# Mutating a minibinder against a SnoaL-like protein

The target is a SnoaL-like domain-containing protein from Cyanophyceae.

Target sequence: MSTISTQAIATLIANYFAATRAMDVEAWLETFAEDAIDYDPVGGAVLEGHTAIRQFFLSIAGMFETVGLTEEFVHIVDNEVAVKWTGRGIGKNGHEVIFEGIDIFEINAAGKIQTLRAYWNPEVAIAALQR

Starting minibinder sequence: HPLTEAEKRRAISGQRGFFLQMARIHERELRENEERGTEEAREGNEFLEELFRDLRKAFVNFVAEVLAQ

Modelled complex:
């Protein structure tokens, strides 16, 4: 069994963030293992498996006319990745919001996200949306 | 591929946790805006009520869809 390459991990992470910008839930979900666990945000929801993870994406995206995350910094060590990202969106009320967070990913041997820990505060985004 | 009963329970539990987190945020923001008392705060509360209504509907529909499988 070969070790997954750093380049394959970098591509997977780029695909994850590009899918958020396209607002393409199925492309985004494809980056996750079927039994993945998404702690999103850390200290909040624990989302197990594609069914729950898909619905989370739809619920967040549904707050916006457009929204997307841009990876500003990607640091890979073995099969783990730390990413600083910026989120940018336009709410359904026309208000523009900017928010940010840090994701910690664990990638499995099949090149899928096995675990995600997302460090961000949804209240910041919601407070900005409603202003 | 149909979900097992355990998978259904875990999916609903995760989404319930997310919904409850959003409900707590919603309540806090409404209260802060009520304390401000400005026209902008009142407009913000109208938006929050609509946003949360949509989130509640999405959660209820998700639970129904999972249980129907």
């Amino acid at each position: 069994m070969s070790t997954i390459s750093t380049q394959a991990i970098a591509t997977l992470i780029a695909n994850y963030f590009a899918a958020t910008r396209a607002m393409d839930v199925e492309a985004w979900l494809e980056t996750f293992a079927e039994d993945a666990i998404d702690y999103d945000p850390v200290g909040g929801a624990v989302l197990e498996g594609h069914t729950a993870i898909r619905q989370f994406f739809l619920s967040i995206a549904g707050m916006f006319e457009t929204v997307g995350l841009t990876e500003e910094f990607v640091h890979i060590v073995d099969n783990e990745v730390a990413v600083k990202w910026t989120g940018r969106g336009i709410g359904k009320n026309g208000h523009e919001v900017i928010f940010e967070g840090i994701d910690i990913f664990e990638i499995n041997a099949a090149g899928k996200i096995q675990t995600l820990r997302a460090y961000w505060n949804p209240e910041v985004a919601i407070a900005a949306l409603q202003r | 591929h149909p979900l097992t009963e355990a998978e259904k329970r875990r999916a609903i539990s995760g989404q319930r946790g997310f919904f409850l987190q959003m409900a707590r945020i919603h309540e806090r923001e409404l209260r802060e805006n009520e304390e401000r008392g400005t026209e902008e705060a009142r407009e913000g509360n109208e938006f929050l009520e609509e946003l949360f209504r949509d989130l509640r509907k999405a959660f209820v529909n998700f639970v129904a869809e999972v249980l129907a499988q």

The structures and the changes in binding are all computational predictions, not measurements.

## Trial 1: Q15→I

Predicted binding with Q15→I worsens sharply against the starting design, our initial reference. Q15, on the binder's first helix, hydrogen-bonds to the backbone of target A52 and lies against target Q55. The isoleucine variant cannot be placed reliably, so we have no new contacts to read. Its side chain cannot make that hydrogen bond, and its branched bulk may fit poorly where the flexible glutamine sits.

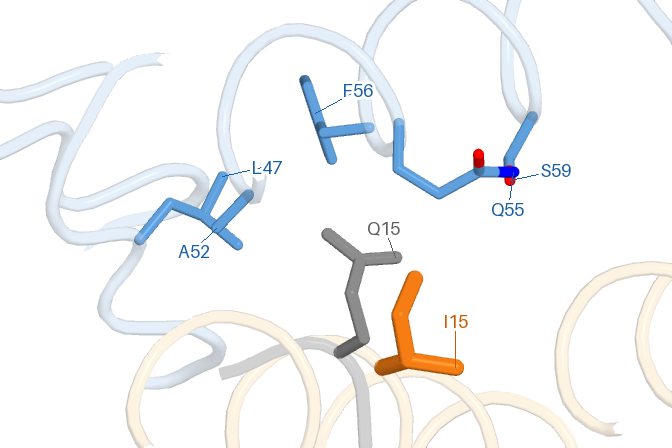
Q15→I laid onto the reference pose near target A52, Q55 and F56, with the old side chain gray, the new one orange and target residues blue. Dashes in these pictures mark polar contacts in a single prediction; the text counts only contacts that most of the models share.

## Trial 2: G44→L

Carrying G44→L, the binder is predicted to be severely impaired relative to the reference. This glycine, on the binder's second helix, only grazes target Q130, and with leucine there is no trustworthy binding mode. A glycine near the interface can look like room to fill, but I suspect that having no side chain here is what lets the helix approach the target.

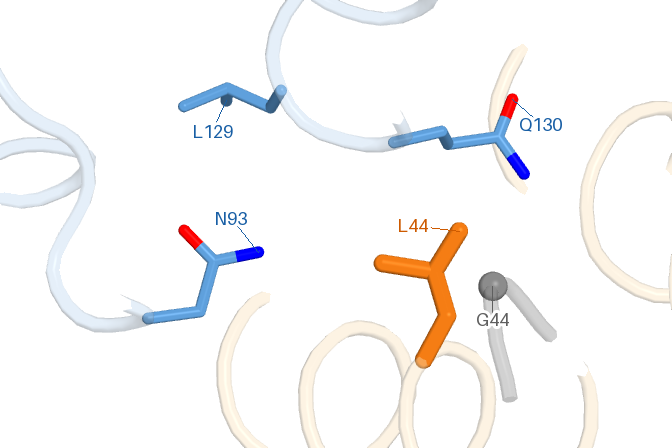
G44→L beside target N93, L129 and Q130.

## Trial 3: M22→W

M22→W is expected to be strongly detrimental to binding. In the reference, M22 on helix 1 rests against target M63 and I126. Tryptophan keeps both and also reaches target I60 and P122, but elsewhere binder L3 leaves target T51 and binder E29 loses its hydrogen bond to target Q130. The rigid indole probably gains its local contacts by shifting how the whole binder sits.

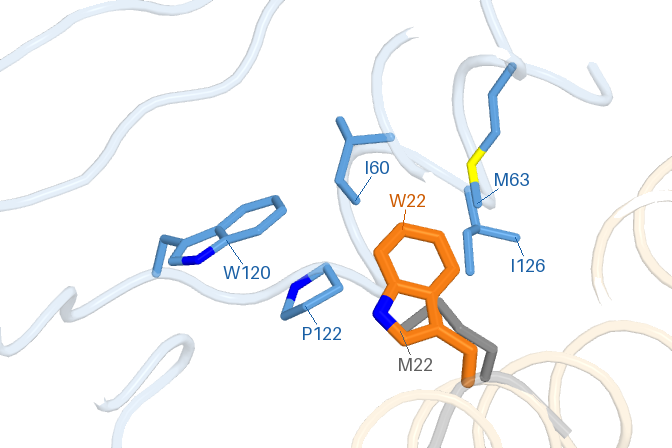
M22→W among target I60, M63, W120, P122 and I126.

## Trial 4: F47→D

With F47→D, the modelled complex seems much more loosely bound. F47 on helix 2 lays its ring against target N93, L129 and Q130, whereas the aspartate variant has no well-defined position on the target. A short, charged side chain is presumably a poor cover for a leucine, and it is costly to pull out of water.

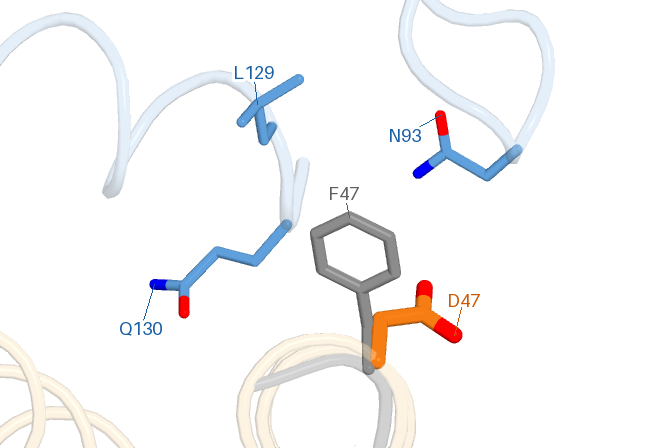
F47→D facing target N93, L129 and Q130.

## Trial 5: M22→K

M22→K is computed to lower affinity by a wide margin. The reference methionine touches two hydrophobic side chains, target M63 and I126, and the lysine variant gives no dependable complex. Lysine is similarly long and flexible, so the likely trouble is its charge, which neither of those neighbours can compensate.

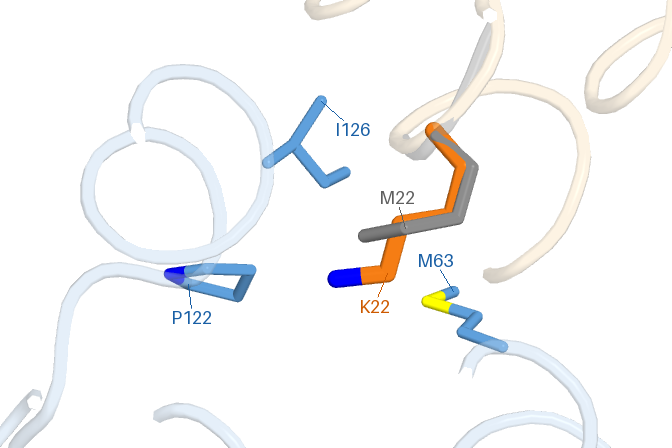
M22→K superposed on the reference pose, with target M63, P122 and I126.

## Trial 6: E29→N

The E29→N variant is one to drop, as it is predicted to bind worse than the reference. E29 on helix 1 sits close to another acid, target E123, but it also contacts target A127 and hydrogen-bonds to target Q130. Asparagine removes the repulsion, yet only skims these residues and target I126. Shortening the side chain appears to cost more than neutralizing it gains.

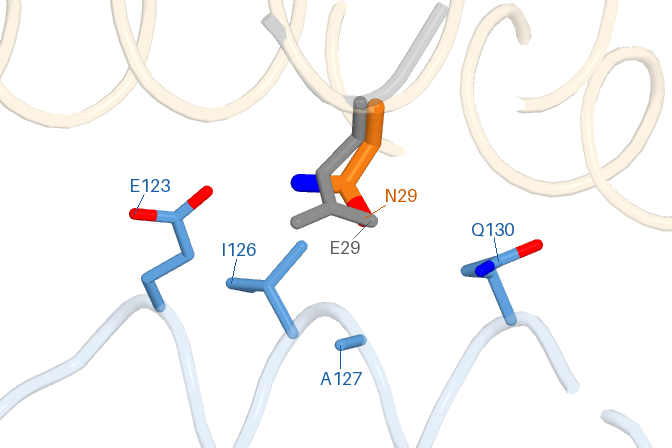
E29→N opposite target E123, I126, A127 and Q130.

## Trial 7: F47→N + L51→F

Computed binding with F47→N + L51→F falls steeply. Both positions are on helix 2, where F47 meets target N93, L129 and Q130, and L51 meets target M63. The double mutant's placement is too uncertain to interpret. Asparagine may give up useful nonpolar surface, or phenylalanine may crowd the target methionine, and this trial cannot separate the two.

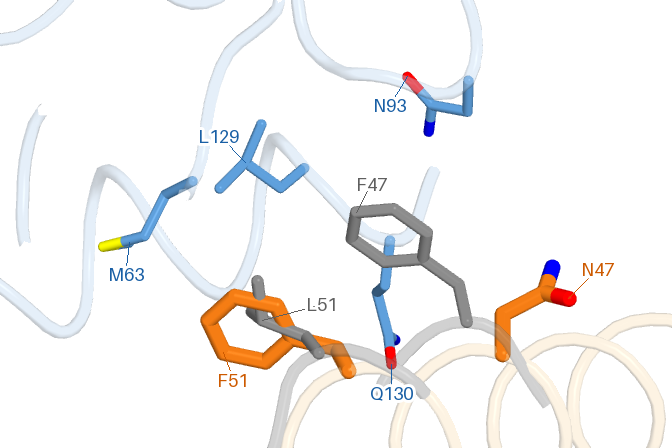
F47→N + L51→F with target M63, N93, L129 and Q130.

## Trial 8: R28→K

Carrying R28→K, the binder is essentially unchanged in predicted binding. R28 on helix 1 leans on target E123 and forms a salt bridge with it, and lysine does both as well. A positive charge on a long side chain seems sufficient here, with no special need for the guanidinium group. The reference keeps its arginine.

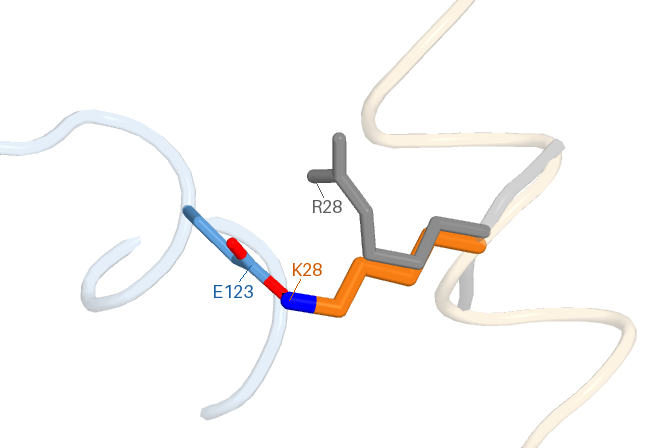
R28→K next to target E123.

## Trial 9: G14→S

G14→S is predicted to be detrimental relative to the reference. G14 on helix 1 makes only glancing contact with the target strand at A45, V46 and L47. Serine adds hydrogen bonds to the backbone of target V46 and E48 and sits against target L47. These contacts look favorable and do not explain the loss, though desolvating a hydroxyl in a tight space could be expensive.

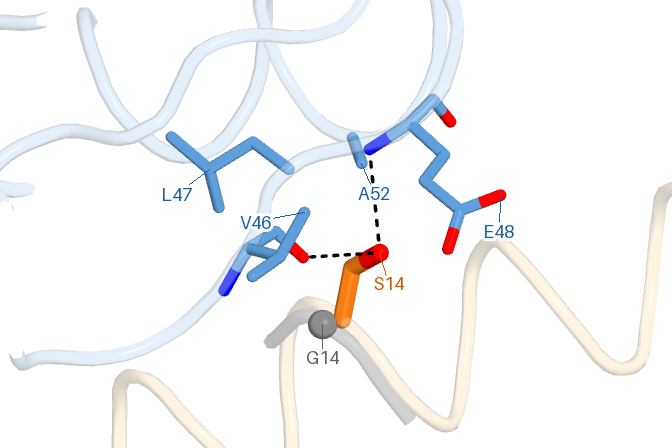
G14→S alongside target V46, L47, E48 and A52.

## Trial 10: L3→H

With L3→H, the predicted complex seems more loosely bound. L3, in the loop ahead of the binder's first helix, rests on target T51, while histidine hardly reaches it. Leucine is probably the better partner for the threonine's methyl group, which suggests that even this contact near the end of the chain contributes.

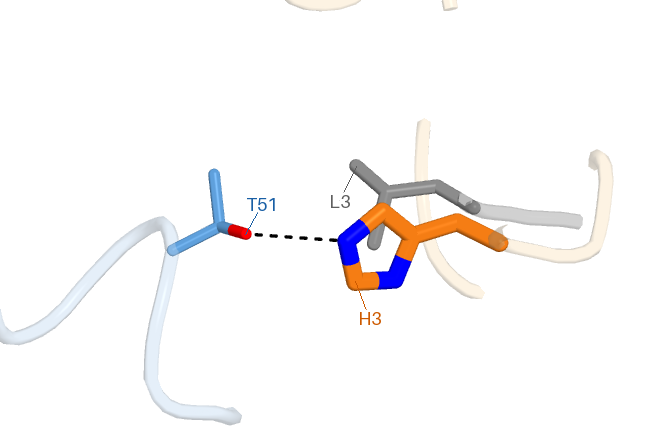
L3→H beside target T51.

## Trial 11: F62→T

F62→T comes out as strongly affinity-lowering in the prediction. F62, late in helix 2, spans target T51 and Q55. Threonine keeps only the Q55 contact, and binder L3 also comes away from T51. The small side chain apparently cannot stand in for the ring's broad face, and losing both contacts with T51 may loosen this end of the interface.

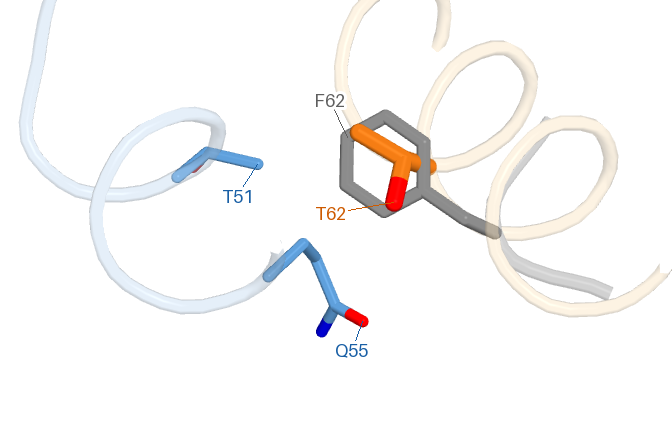
F62→T with target T51 and Q55.

## Trial 12: E29→R

The E29→R variant is a keeper: it is predicted to bind better and becomes the reference. Arginine preserves the contact with target A127 and the hydrogen bond to target Q130, and turns the repulsion from target E123 into packing and a salt bridge. It also adds a backbone hydrogen bond with Q130. The likely advantage is a complementary charge with no sacrifice of reach.

Nearby, binder N33 trades its hydrogen bond to Q130 for packing, and binder N45 gains a hydrogen bond to that residue. Binder F47 leaves Q130 and picks up target K92.

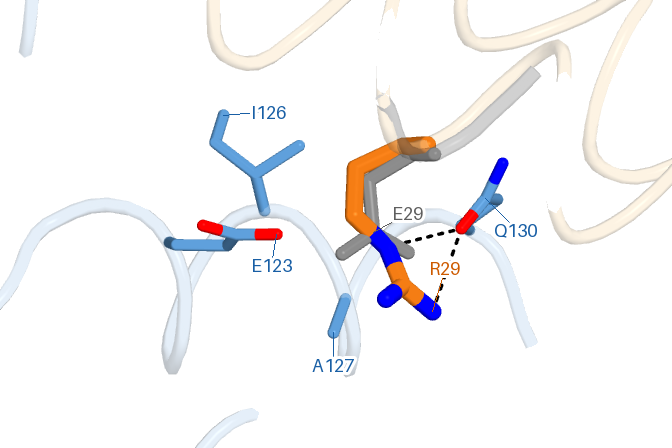
E29→R opposite target E123, I126, A127 and Q130.

## Trial 13: F47→D

Modelled binding with F47→D worsens greatly against the new reference. The phenylalanine lies on target K92, N93 and L129. Aspartate instead hydrogen-bonds to N93, contacts target Q130 and R131, and forms both a salt bridge with R131 and a hydrogen bond to its backbone. Binder L51 gains target I126, but the Q130 contacts just acquired by binder R29, N33 and N45 disappear. As in trial 4, a carboxylate seems a poor substitute for nonpolar surface, even when it finds polar partners.

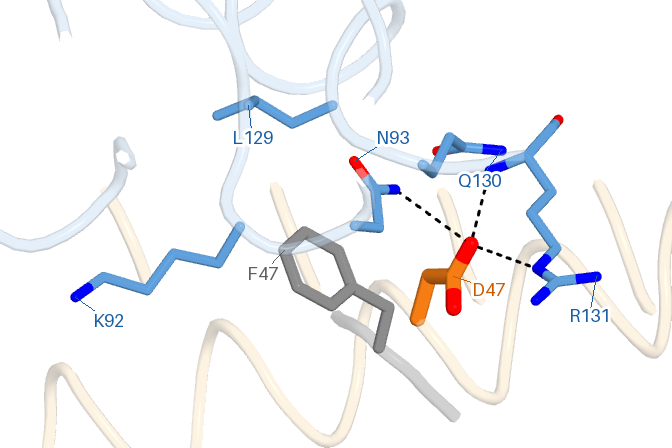
F47→D among target K92, N93, L129, Q130 and R131.

## Trial 14: Q15→V + F47→I

Carrying Q15→V + F47→I, the binder is greatly improved in predicted binding, and both mutations join E29→R in the reference. V15 gives up glutamine's hydrogen bond and fits against target A52 and Q55. I47 contacts target Q130 in place of K92, N93 and L129.

Elsewhere, binder H26 now reaches target I126 and binder L51 reaches target L129. The same Q130 contacts are lost as in trial 13, so they appear dispensable. Better seating on the target's hydrophobic side chains may explain the gain, but neither mutation is tested alone, so neither can take the credit.

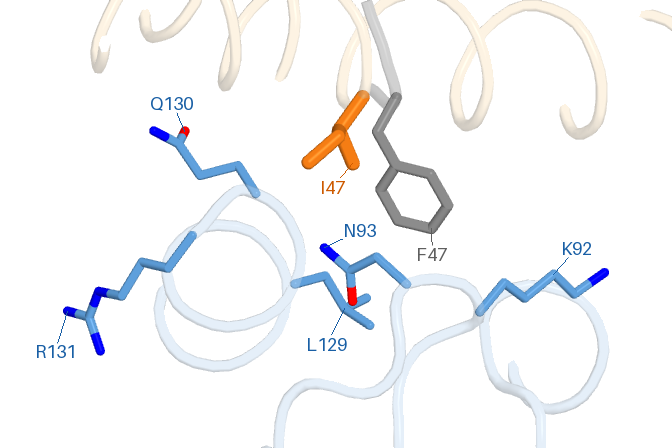
F47→I among target K92, N93, L129, Q130 and R131.

## Trial 15: A58→D

A58→D is expected to be roughly neutral for binding and is not carried forward. A58 on helix 2 just brushes target Q55 and S59, and aspartate makes a hydrogen bond to S59. That bond probably replaces one that water would otherwise supply, leaving little net gain.

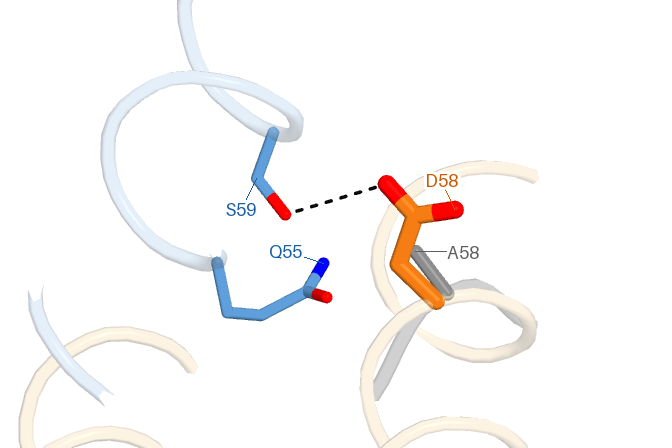
A58→D near target Q55 and S59.

## Trial 16: A58→D + A64→E

With A58→D + A64→E, the modelled complex seems about as tightly bound as the reference, which stays as it is. This time D58 only skims target Q55 and S59, suggesting that its hydrogen bond is marginal. Position 64, also on helix 2, has no consistent contact with the target as either alanine or glutamate, which may be why it tolerates the charge.

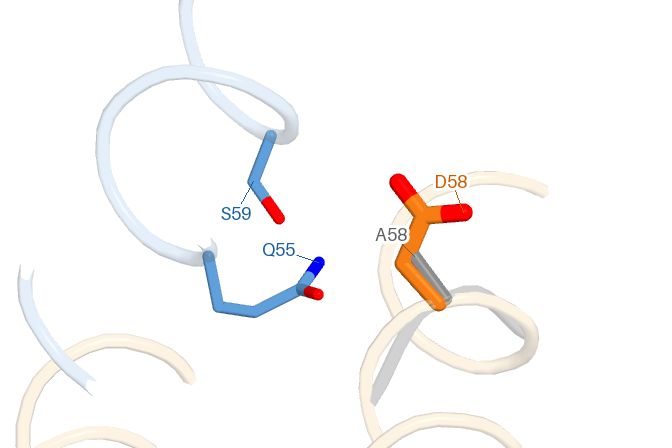
A58→D in the double mutant, near target Q55 and S59.

## Trial 17: R29→N

R29→N is computed to lower affinity severely. In the reference, arginine lies along target E123 and A127, pairs with the E123 carboxylate and hydrogen-bonds to target Q130. With asparagine, no convincing arrangement of the complex emerges. The result agrees with trial 6, and here the binder presumably pays for losing a favorable charge as well as length.

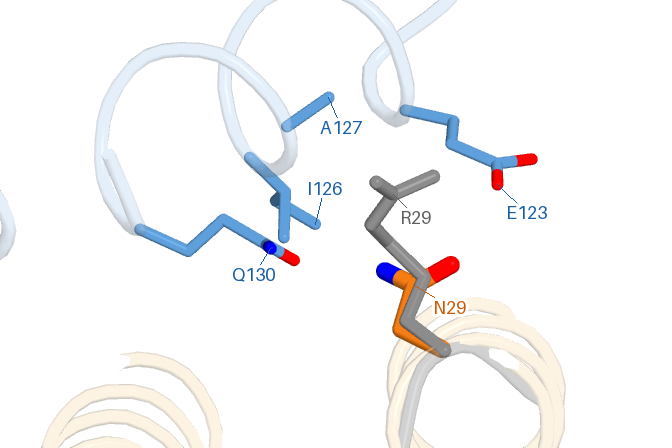
R29→N laid onto the reference pose, with target E123, I126, A127 and Q130.

## Trial 18: V15→I + E65→D

The V15→I + E65→D variant is one to discard, with far weaker predicted binding. V15 sits against target A52 and Q55, while E65 on helix 2 has no lasting contact with the target. The variant cannot be positioned with any certainty. I suspect the isoleucine, since it also does badly alone in trial 1, although aspartate's lower helix propensity could contribute.

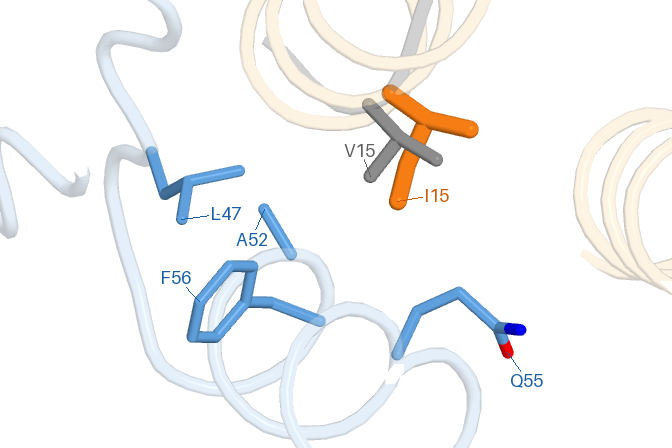
V15→I superposed on the reference pose, with target L47, A52, Q55 and F56.

## The design with Q15→V + E29→R + F47→I

The best design is the reference from trial 14. It is predicted to bind far better than the start, and its interface is modelled with confidence.

Final sequence: HPLTEAEKRRAISGVRGFFLQMARIHERRLRENEERGTEEAREGNEILEELFRDLRKAFVNFVAEVLAQ

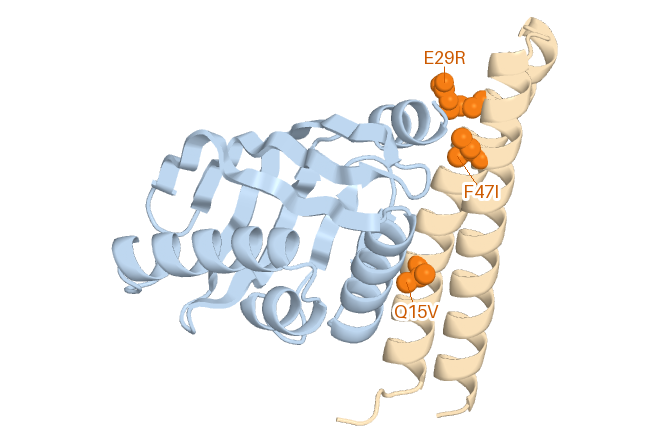
The whole final complex, with the target pale blue, the binder pale orange and the side chains of Q15→V, E29→R and F47→I as orange spheres.

## What this target wants

The predictions favor a hydrophobic centre supplied mainly by helix 1. Binder F18 covers target F56, S59 and I60, while binder M22, I25 and H26 gather around target I126, and binder L51 adds contacts with target M63 and L129. At position 22, flexible, uncharged methionine does much better than bulky tryptophan or charged lysine.

Opposite target E123, the preference is for long, positive side chains: arginine or lysine at binder position 28, and arginine at 29, where it also reaches target Q130. Asparagine at 29 appears too short. At the other end, binder L3 and F62 are worth keeping as nonpolar partners for target T51, and binder R10 forms a salt bridge with target E48.

Binder positions 15 and 47 do best with valine and isoleucine respectively, a result that holds for the pair. The predictions argue against isoleucine at 15, although it is only one carbon larger than valine, and against aspartate at 47. They also favor glycine over serine at 14 and over leucine at 44. Extra hydrogen bonds are a poor guide on this surface, since those made by binder S14, D47 and D58 bring no predicted gain.